The target was a phage tail terminator family protein from Lactococcus.

Target sequence: MTALIENICTTFKQIFPNTPAVTELSNDGSFATPLLFVTQQPSQFPRKLGNELMRTSNFDVAYFVDVDSNNLATLSAAGEKIMAEFNMIVDENLKPYAQVINPDWSITDKVGHCTFSVIQRMQDGTSEERFSEGNLDINGGIKK

Starting nanobody (numbered sequentially, not by an antibody scheme): EVQLVESGGGLVQAGGSLRLSCVASGINVETAYLAWYRQPPGNERDWVATIYYDITNYADSVKGRFTVSRDNAKNTLYLQMNSLEPEDTATYYCWDRASNIWGQGTLVTVSS

A model of the two together, with the target as the first chain:
């Protein structure tokens, strides 16, 4: 589990201290609620910005609540709190780690979803073929 | 309103294959936490497989023989069952965890 994912979990624990934030669920769906489940979504290709290579990482944090009731009010209140408080990811010492980009809240199938991105600088010389999966347009598609 | 409709059950010979479908409405299979369960005759409902995004899990008894998947465009969950044995005979259900809704079930009978 990467430091970014660990810090996302830490950050959500600050917002919801009584709700576990986890990266794994029980296999059979028997996990207790409420629960926050952090998953990483497909990343975009790194893009050059001057001398720096920038990677966008995309995440979904699912908020599972008790199944016995119409929890729209609970999920809506959670969404308001997330949108007000979730702007900076913190590390284990609660120091700023990464900025939250384009956070969004939606409710689908009685589950709340916070989607957002993190943009991280990749270091020079950490080379694989950073553009080897090939749909990154140079100049023509990105810059016009 | 969540609705789940299973199909594809039937009679099949041991060693054969069968694919079950679960057509969903009121949820999005792309983002839902979904599972297959089965109920053998006269027995309790047993967990078979789970899918959530790219995460899949299987009961030990079906691991390597069954594959859960989905088609997001058709909003449909699948269970591919290979190398079927008589012990796989059961009514198979799909389940949406968030709503706690079950389908009506589809019967699979595996004959020797």
């Amino acid at each position: 589990m990467t430091a970014l994912i660990e810090n996302i979990c830490t950050t959500f624990k600050q917002i919801f201290p009584n709700t576990p934030a986890v990266t794994e669920l029980s296999n059979d769906g028997s996990f207790a609620t409420p629960l926050l489940f952090v998953t990483q979504q497909p990343s975009q290709f790194p893009r050059k910005l001057g001398n720096e290579l920038m990677r966008t990482s995309n995440f979904d944090v699912a908020y599972f609540v008790d199944v016995d009731s119409n929890n729209l009010a609970t999920l809506s209140a959670a969404g308001e709190k997330i949108m007000a408080e979730f702007n900076m990811i913190v590390d284990e010492n609660l120091k700023p780690y990464a900025q939250v980009i384009n956070p969004d809240w939606s409710i689908t199938d009685k589950v709340g979803h916070c989607t957002f991105s993190v943009i991280q600088r990749m270091q020079d010389g950490t080379s694989e073929e950073r553009f080897s999966e090939g749909n990154l347009d140079i100049n023509g598609g990105i810059k016009k | 309103e969540v609705q789940l409709v299973e199909s594809g059950g039937g009679l099949v010979q041991a060693g054969g294959s069968l694919r079950l479908s679960c057509v969903a409405s009121g949820i999005n299979v792309e983002t839902a936490y979904l599972a297959w369960y089965r109920q053998p005759p006269g027995n309790e409902r047993d967990w078979v497989a789970t899918i959530y995004y790219d995460i899949t899990n299987y009961a030990d008894s079906v691991k390597g023989r069954f594959t859960v998947s989905r088609d997001n465009a058709k909003n449909t969950l699948y269970l591919q069952m290979n190398s079927l044995e008589p012990e796989d005979t059961a009514t198979y259900y799909c389940w949406d965890r968030a709503s706690n809704i079950w389908g009506q079930g589809t019967l699979v009978t595996v004959s020797s």

All structures and binding effects described here were predicted by computation, and none was measured.

The first trial made two edits in the binder's CDR2, Y52F and I55R. Y52 had rested against target F37 and F64, and I55 against target F37. Computationally, the binder carrying both edits bound more favorably than the starting design, and it became the current lead. F52 and R55 kept the same partners, while binder Y33 gained a hydrogen bond to the backbone of target N27 and binder S99 met target K110. Dropping a hydroxyl may have suited the aromatic patch, but neither edit was tested alone, so the gain could not be assigned.

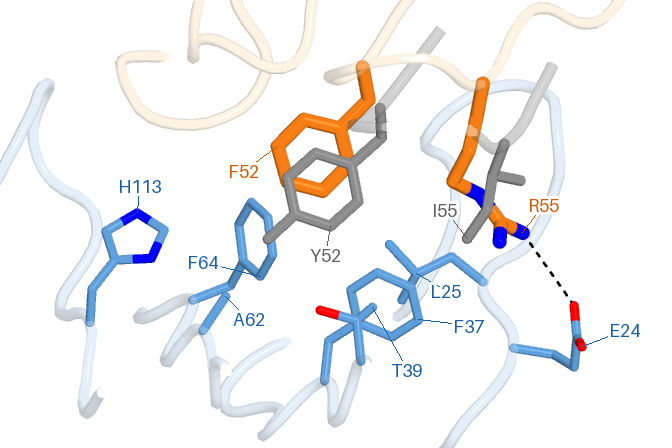
Y52F and I55R near target F37, A62 and F64, with old side chains in gray, new ones in orange and target residues in blue. Dashes in these pictures mark polar contacts in a single prediction; the text counts only contacts that most of the models share.

The second trial made Y33L in CDR1. The tyrosine had touched target L25, G29, F31 and F64 and had hydrogen-bonded to the target backbone at S26, N27 and G29. Predicted binding improved, and the edit was carried forward. L33 touched only target F31 and F64, and binder Y37 and T50 also lost their hydrogen bonds to the target loop. In exchange, binder W47, T50 and F52 gained contacts with target G29, L25 and A62, respectively. The smaller side chain probably let the surfaces settle together, with nonpolar packing outweighing the lost hydrogen bonds.

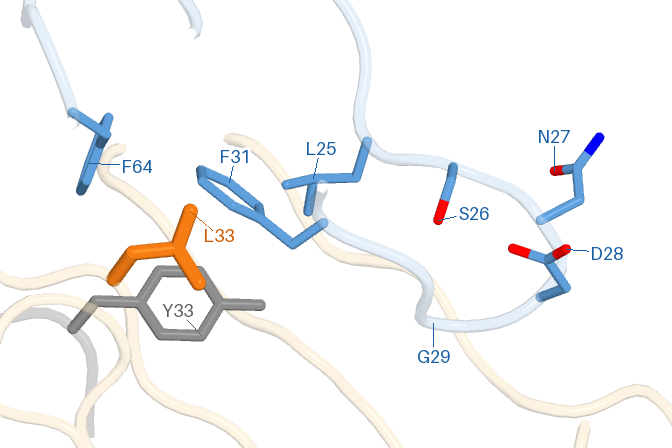
Y33L beside target L25 to G29, F31 and F64.

The third trial made Y53G in CDR2, where the tyrosine had lain against target T39 and D60 and hydrogen-bonded to D60. The variant was a weaker predicted hit than the current lead and was set aside. G53 made no lasting contact. Binder R55 found hydrogen bonds to target T39 and the V38 backbone, but binder I27, F52 and A98 parted from target D109, A62 and K110. Glycine removed a polar contact and may also have loosened the loop.

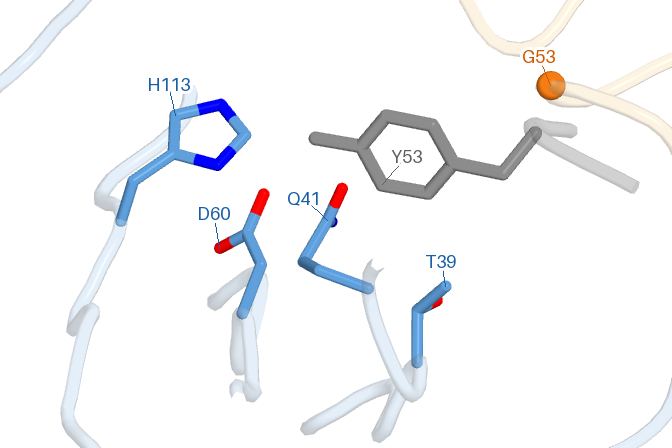
Y53G with target T39, Q41, D60 and H113.

The fourth trial made N28S in CDR1. N28 had formed a backbone hydrogen bond with target D109. On this prediction, the edit left binding about the same, and the current lead stayed. S28 made the same bond, which suggested that the asparagine side chain had contributed little.

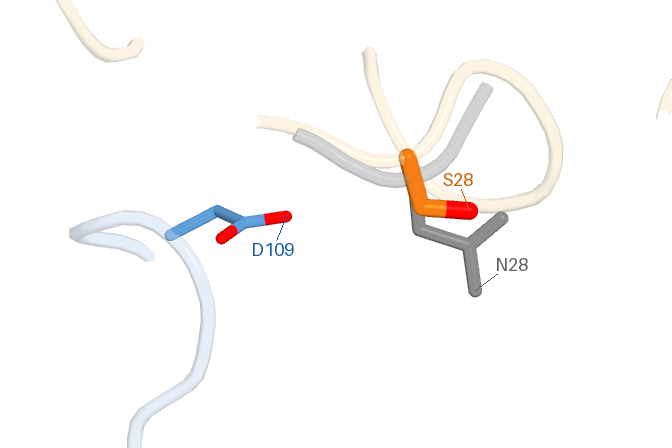
N28S next to target D109.

The fifth trial made N57F in CDR2. The asparagine had touched target L25 and hydrogen-bonded to target N27 and the S26 backbone. Against the current lead, the edit was predicted to lose on binding, and it was dropped. F57 lay against target E24, L25 and F37, and the whole binder shifted. New contacts formed with target D109, H113 and V65, but binder I27 and N28 let go of D109, and binder Y53 left target T39. A phenyl ring could not replace the amide's hydrogen bonds, and its bulk probably forced a poorer fit.

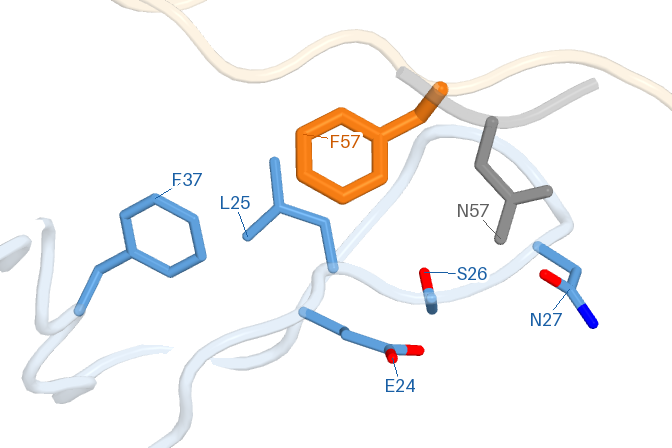
N57F among target E24, L25, S26, N27 and F37.

The sixth trial made R97P in CDR3, where the arginine had leaned on target F31 and F64. Computationally, this binder bound far less favorably than the current lead, and it was discarded. It could not be placed reliably on the target, so there were no new contacts to interpret. Proline lacked the reach to cover the two aromatic rings, and its constrained backbone may have distorted CDR3.

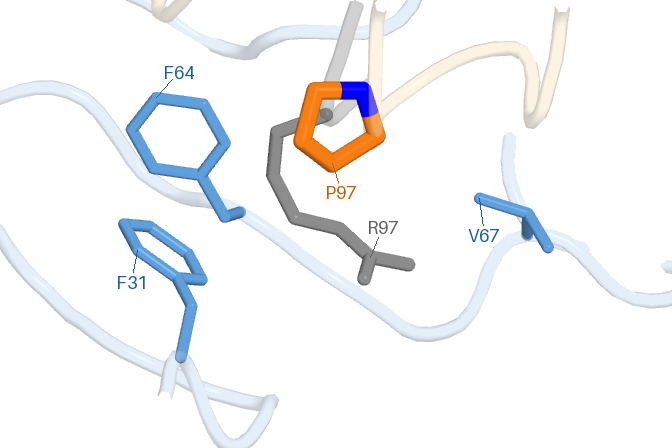
R97P, overlaid on the earlier design's pose, with target F31, F64 and V67.

The seventh trial made F52R. The phenylalanine had sat on target F37, A62 and F64. Predicted binding deteriorated sharply, and the current lead stood. No dependable model of the complex emerged. A likely reason was the cost of pressing a charged group onto a hydrophobic patch of the target's strands.

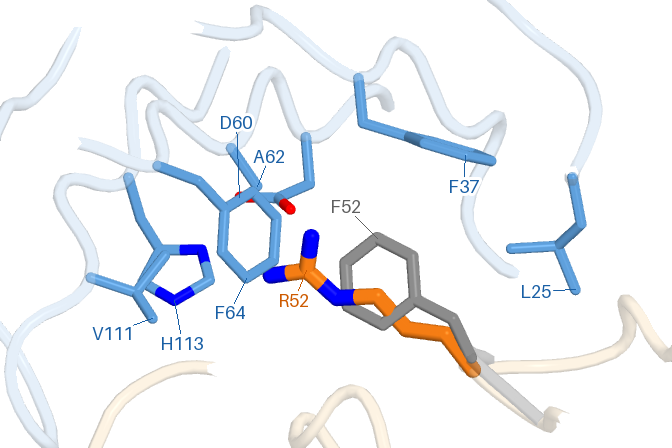
R52 from the F52R edit, overlaid on the earlier design's pose, near target F37, D60, A62 and F64.

The eighth trial made Y53L, replacing the ring that had touched target T39 and hydrogen-bonded to target D60. This binder was a weaker predicted hit than the current lead and was not kept. L53 found no stable partner, and binder F52 lost touch with target A62. Since leucine fell short as glycine had, loop flexibility was unlikely to be the whole explanation. Neither residue offered a polar side chain to this polar part of the target.

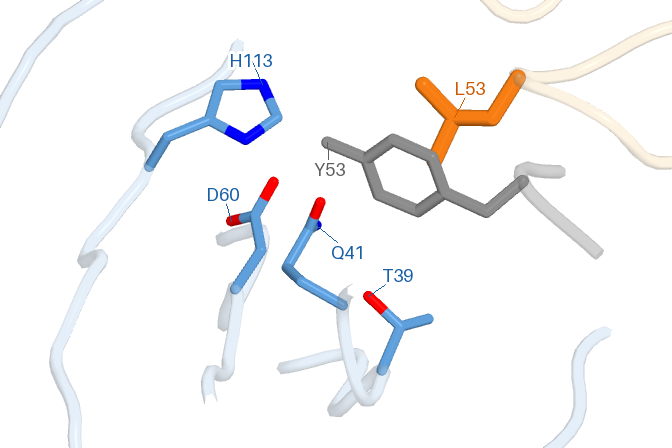
Y53L with target T39, Q41, D60 and H113.

The ninth trial made Y53S at the same site opposite target T39 and D60. On this prediction, binding was about unchanged, and the current lead kept its tyrosine. S53 only grazed target T39, and binder F52 and A98 lost their contacts with target A62 and K110. The contacts did not explain the tie. A small hydroxyl group may have suited these polar surroundings better than glycine or leucine, and the bond to D60 appeared dispensable.

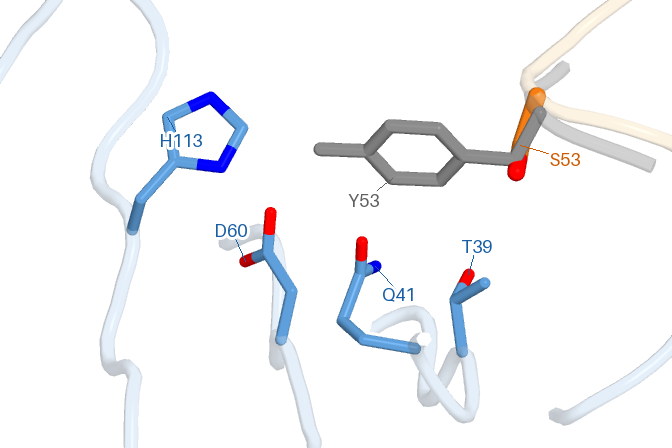
Y53S with target T39, Q41, D60 and H113.

The tenth trial made R97K, exchanging the arginine that had rested on target F31 and F64. Against the current lead, the edit was predicted to win on binding, and it was carried forward. K97 kept both aromatic contacts and added a hydrogen bond to the backbone of target F31. Unlike proline, lysine retained a long chain to lay across the rings, and its compact charged tip probably reached the backbone more easily than arginine's did in this pose.

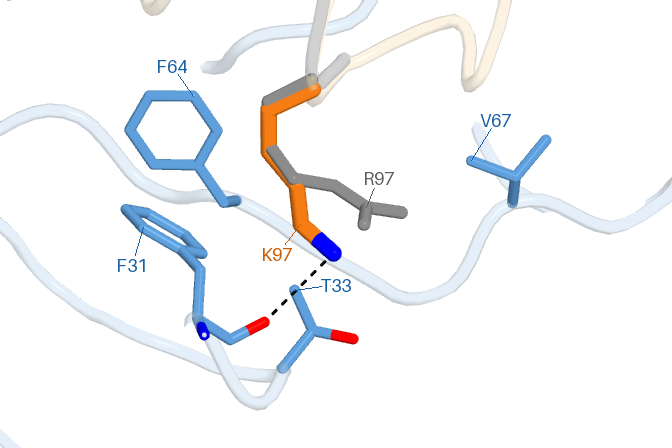
R97K near target F31, T33, F64 and V67.

The eleventh trial made F52L, where the ring had spanned target F37, A62 and F64. Computationally, the binder carrying it bound much less favorably than the current lead, and it was rejected. L52 still touched target F37 and F64 but no longer reached A62. That loss alone hardly explained so large a drop, since Y53S had shed the same contact at no clear cost. The patch seemed to need a flat aromatic ring as well as hydrophobicity.

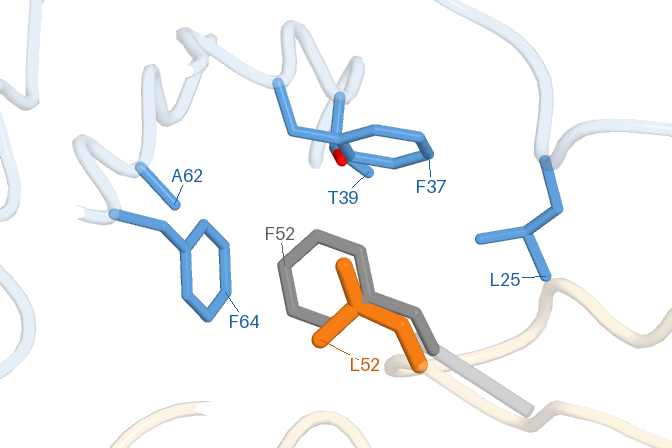
F52L with target L25, F37, T39, A62 and F64.

The twelfth trial made G26Y in CDR1, where the glycine had only skimmed target D109. Predicted binding remained comparable, and the edit was not adopted. Y26 had the same marginal contact. The position probably lay at the rim of the interface, where a large ring neither clashed nor found a partner.

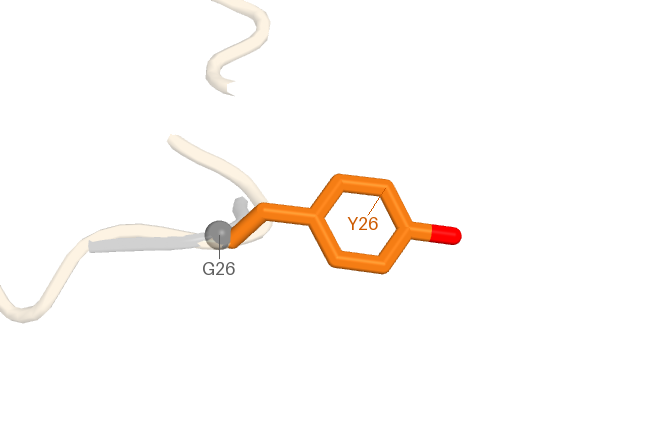
G26Y, with no target residue near enough to be drawn.

The thirteenth trial made F52W, again replacing the phenylalanine on target F37, A62 and F64. The variant was a far weaker predicted hit than the current lead and was set aside. Its position on the target was uncertain. The larger indole presumably did not fit where a phenyl ring had, so size appeared to matter along with aromatic character.

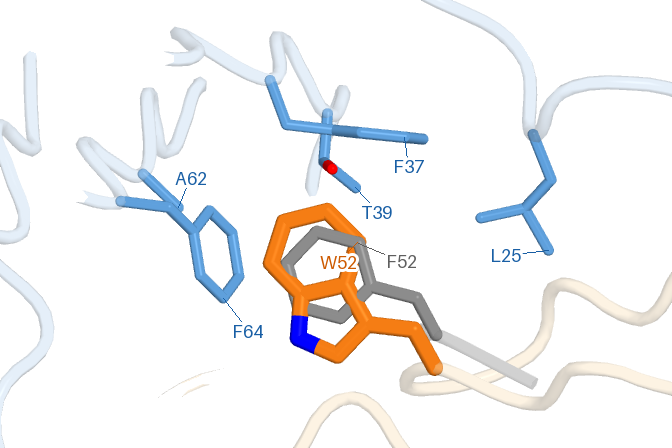
F52W with target L25, F37, T39, A62 and F64.

The fourteenth trial made T50S in CDR2. The threonine had touched target L25. On this prediction, the edit made no real difference to binding, and T50 stayed. S50 touched target L25 and F31, binder L33 and F52 also reached L25, and binder R55 formed a salt bridge with target E24. Binder N57, however, lost its contact with target L25 and its hydrogen bond to target N27. These gains and losses may have cancelled.

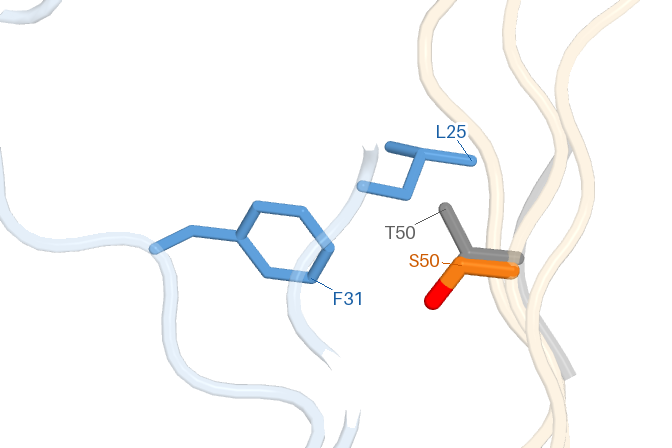
T50S beside target L25 and F31.

The fifteenth trial combined F52S and Y53R. F52 had covered target F37, A62 and F64, while Y53 had touched target T39 and hydrogen-bonded to target D60. Against the current lead, the pair was predicted to lose heavily on binding, and it was dropped. No trustworthy bound arrangement was found. Removal of the phenyl ring was a plausible cause given the other edits at position 52, but its effect could not be separated from that of Y53R.

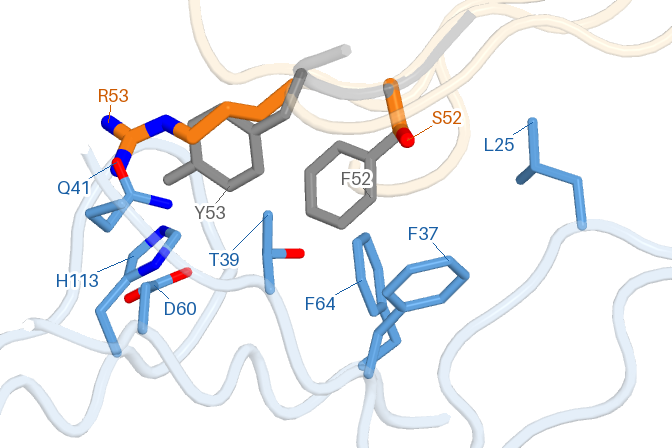
F52S and Y53R, overlaid on the earlier design's pose, near target F37, T39, D60 and F64.

The sixteenth trial combined K97R and S99G in CDR3. K97 had lain on target F31 and F64 and hydrogen-bonded to the F31 backbone, while S99 had just brushed target V67 and K110. Computationally, this binder bound far less favorably than the current lead, and neither edit was kept. R97 touched target G29 and F31 and bonded to both backbones, but left F64, and G99 stayed peripheral. Binder Y37 and T50 regained hydrogen bonds to the target loop, while binder L33, W47 and T50 lost their packing against target F64, G29 and L25. This largely reversed the exchange seen with Y33L. The drop exceeded the earlier gap between arginine and lysine, so glycine may have added to it by loosening CDR3, though S99G was not tried alone.

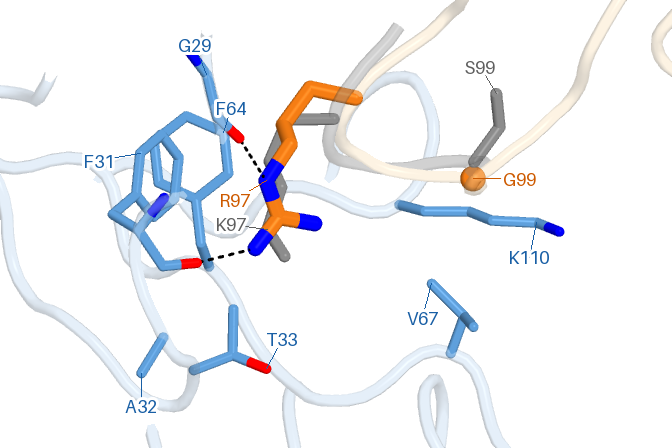
K97R and S99G near target G29, F31, F64, V67 and K110.

The best design overall came from the tenth trial and carried Y33L, Y52F, I55R and R97K. It was predicted to bind far better than the starting nanobody, and its interface was modelled with confidence.

Final sequence: EVQLVESGGGLVQAGGSLRLSCVASGINVETALLAWYRQPPGNERDWVATIFYDRTNYADSVKGRFTVSRDNAKNTLYLQMNSLEPEDTATYYCWDKASNIWGQGTLVTVSS

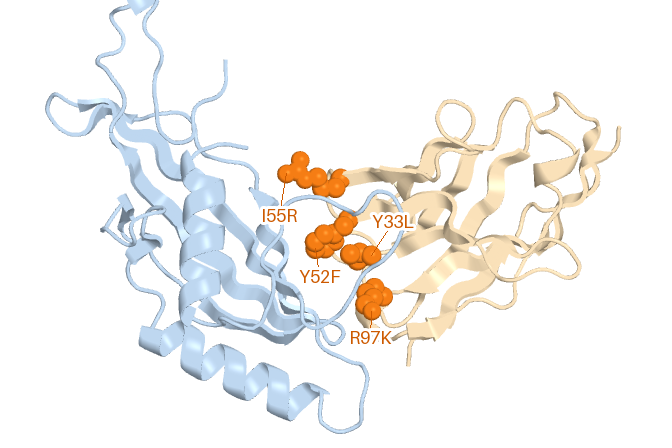
The final complex, with the target in pale blue, the binder in pale orange and the side chains changed from the start as orange spheres.

Taken together, the predictions favored a binder that closely covered the target's hydrophobic F31, F37, A62 and F64, chiefly through binder positions 33, 52 and 97. Position 52 did best with phenylalanine, and leucine, tryptophan and arginine were all much worse. Position 33 favored leucine over tyrosine despite making fewer hydrogen bonds. Position 97 favored lysine, which both lay on the rings and reached the target backbone, over arginine and especially over proline.

Around this core, the predictions favored polar side chains on the binder: asparagine at 57 to bond with the target loop from L25 to N27, and tyrosine or serine at 53 opposite target T39 and D60. Binder R55 finished against target L25 and F37 with a hydrogen bond to the T23 backbone, although its own contribution was never isolated. Binder positions 26, 28 and 50 tolerated the one substitution tried at each, without gain. The choices to avoid were a change of size, shape or charge at 52, proline at 97, glycine or leucine at 53, phenylalanine at 57, and the pairing of K97R with S99G, which gave up packing on the hydrophobic patch for extra hydrogen bonds to the target loop.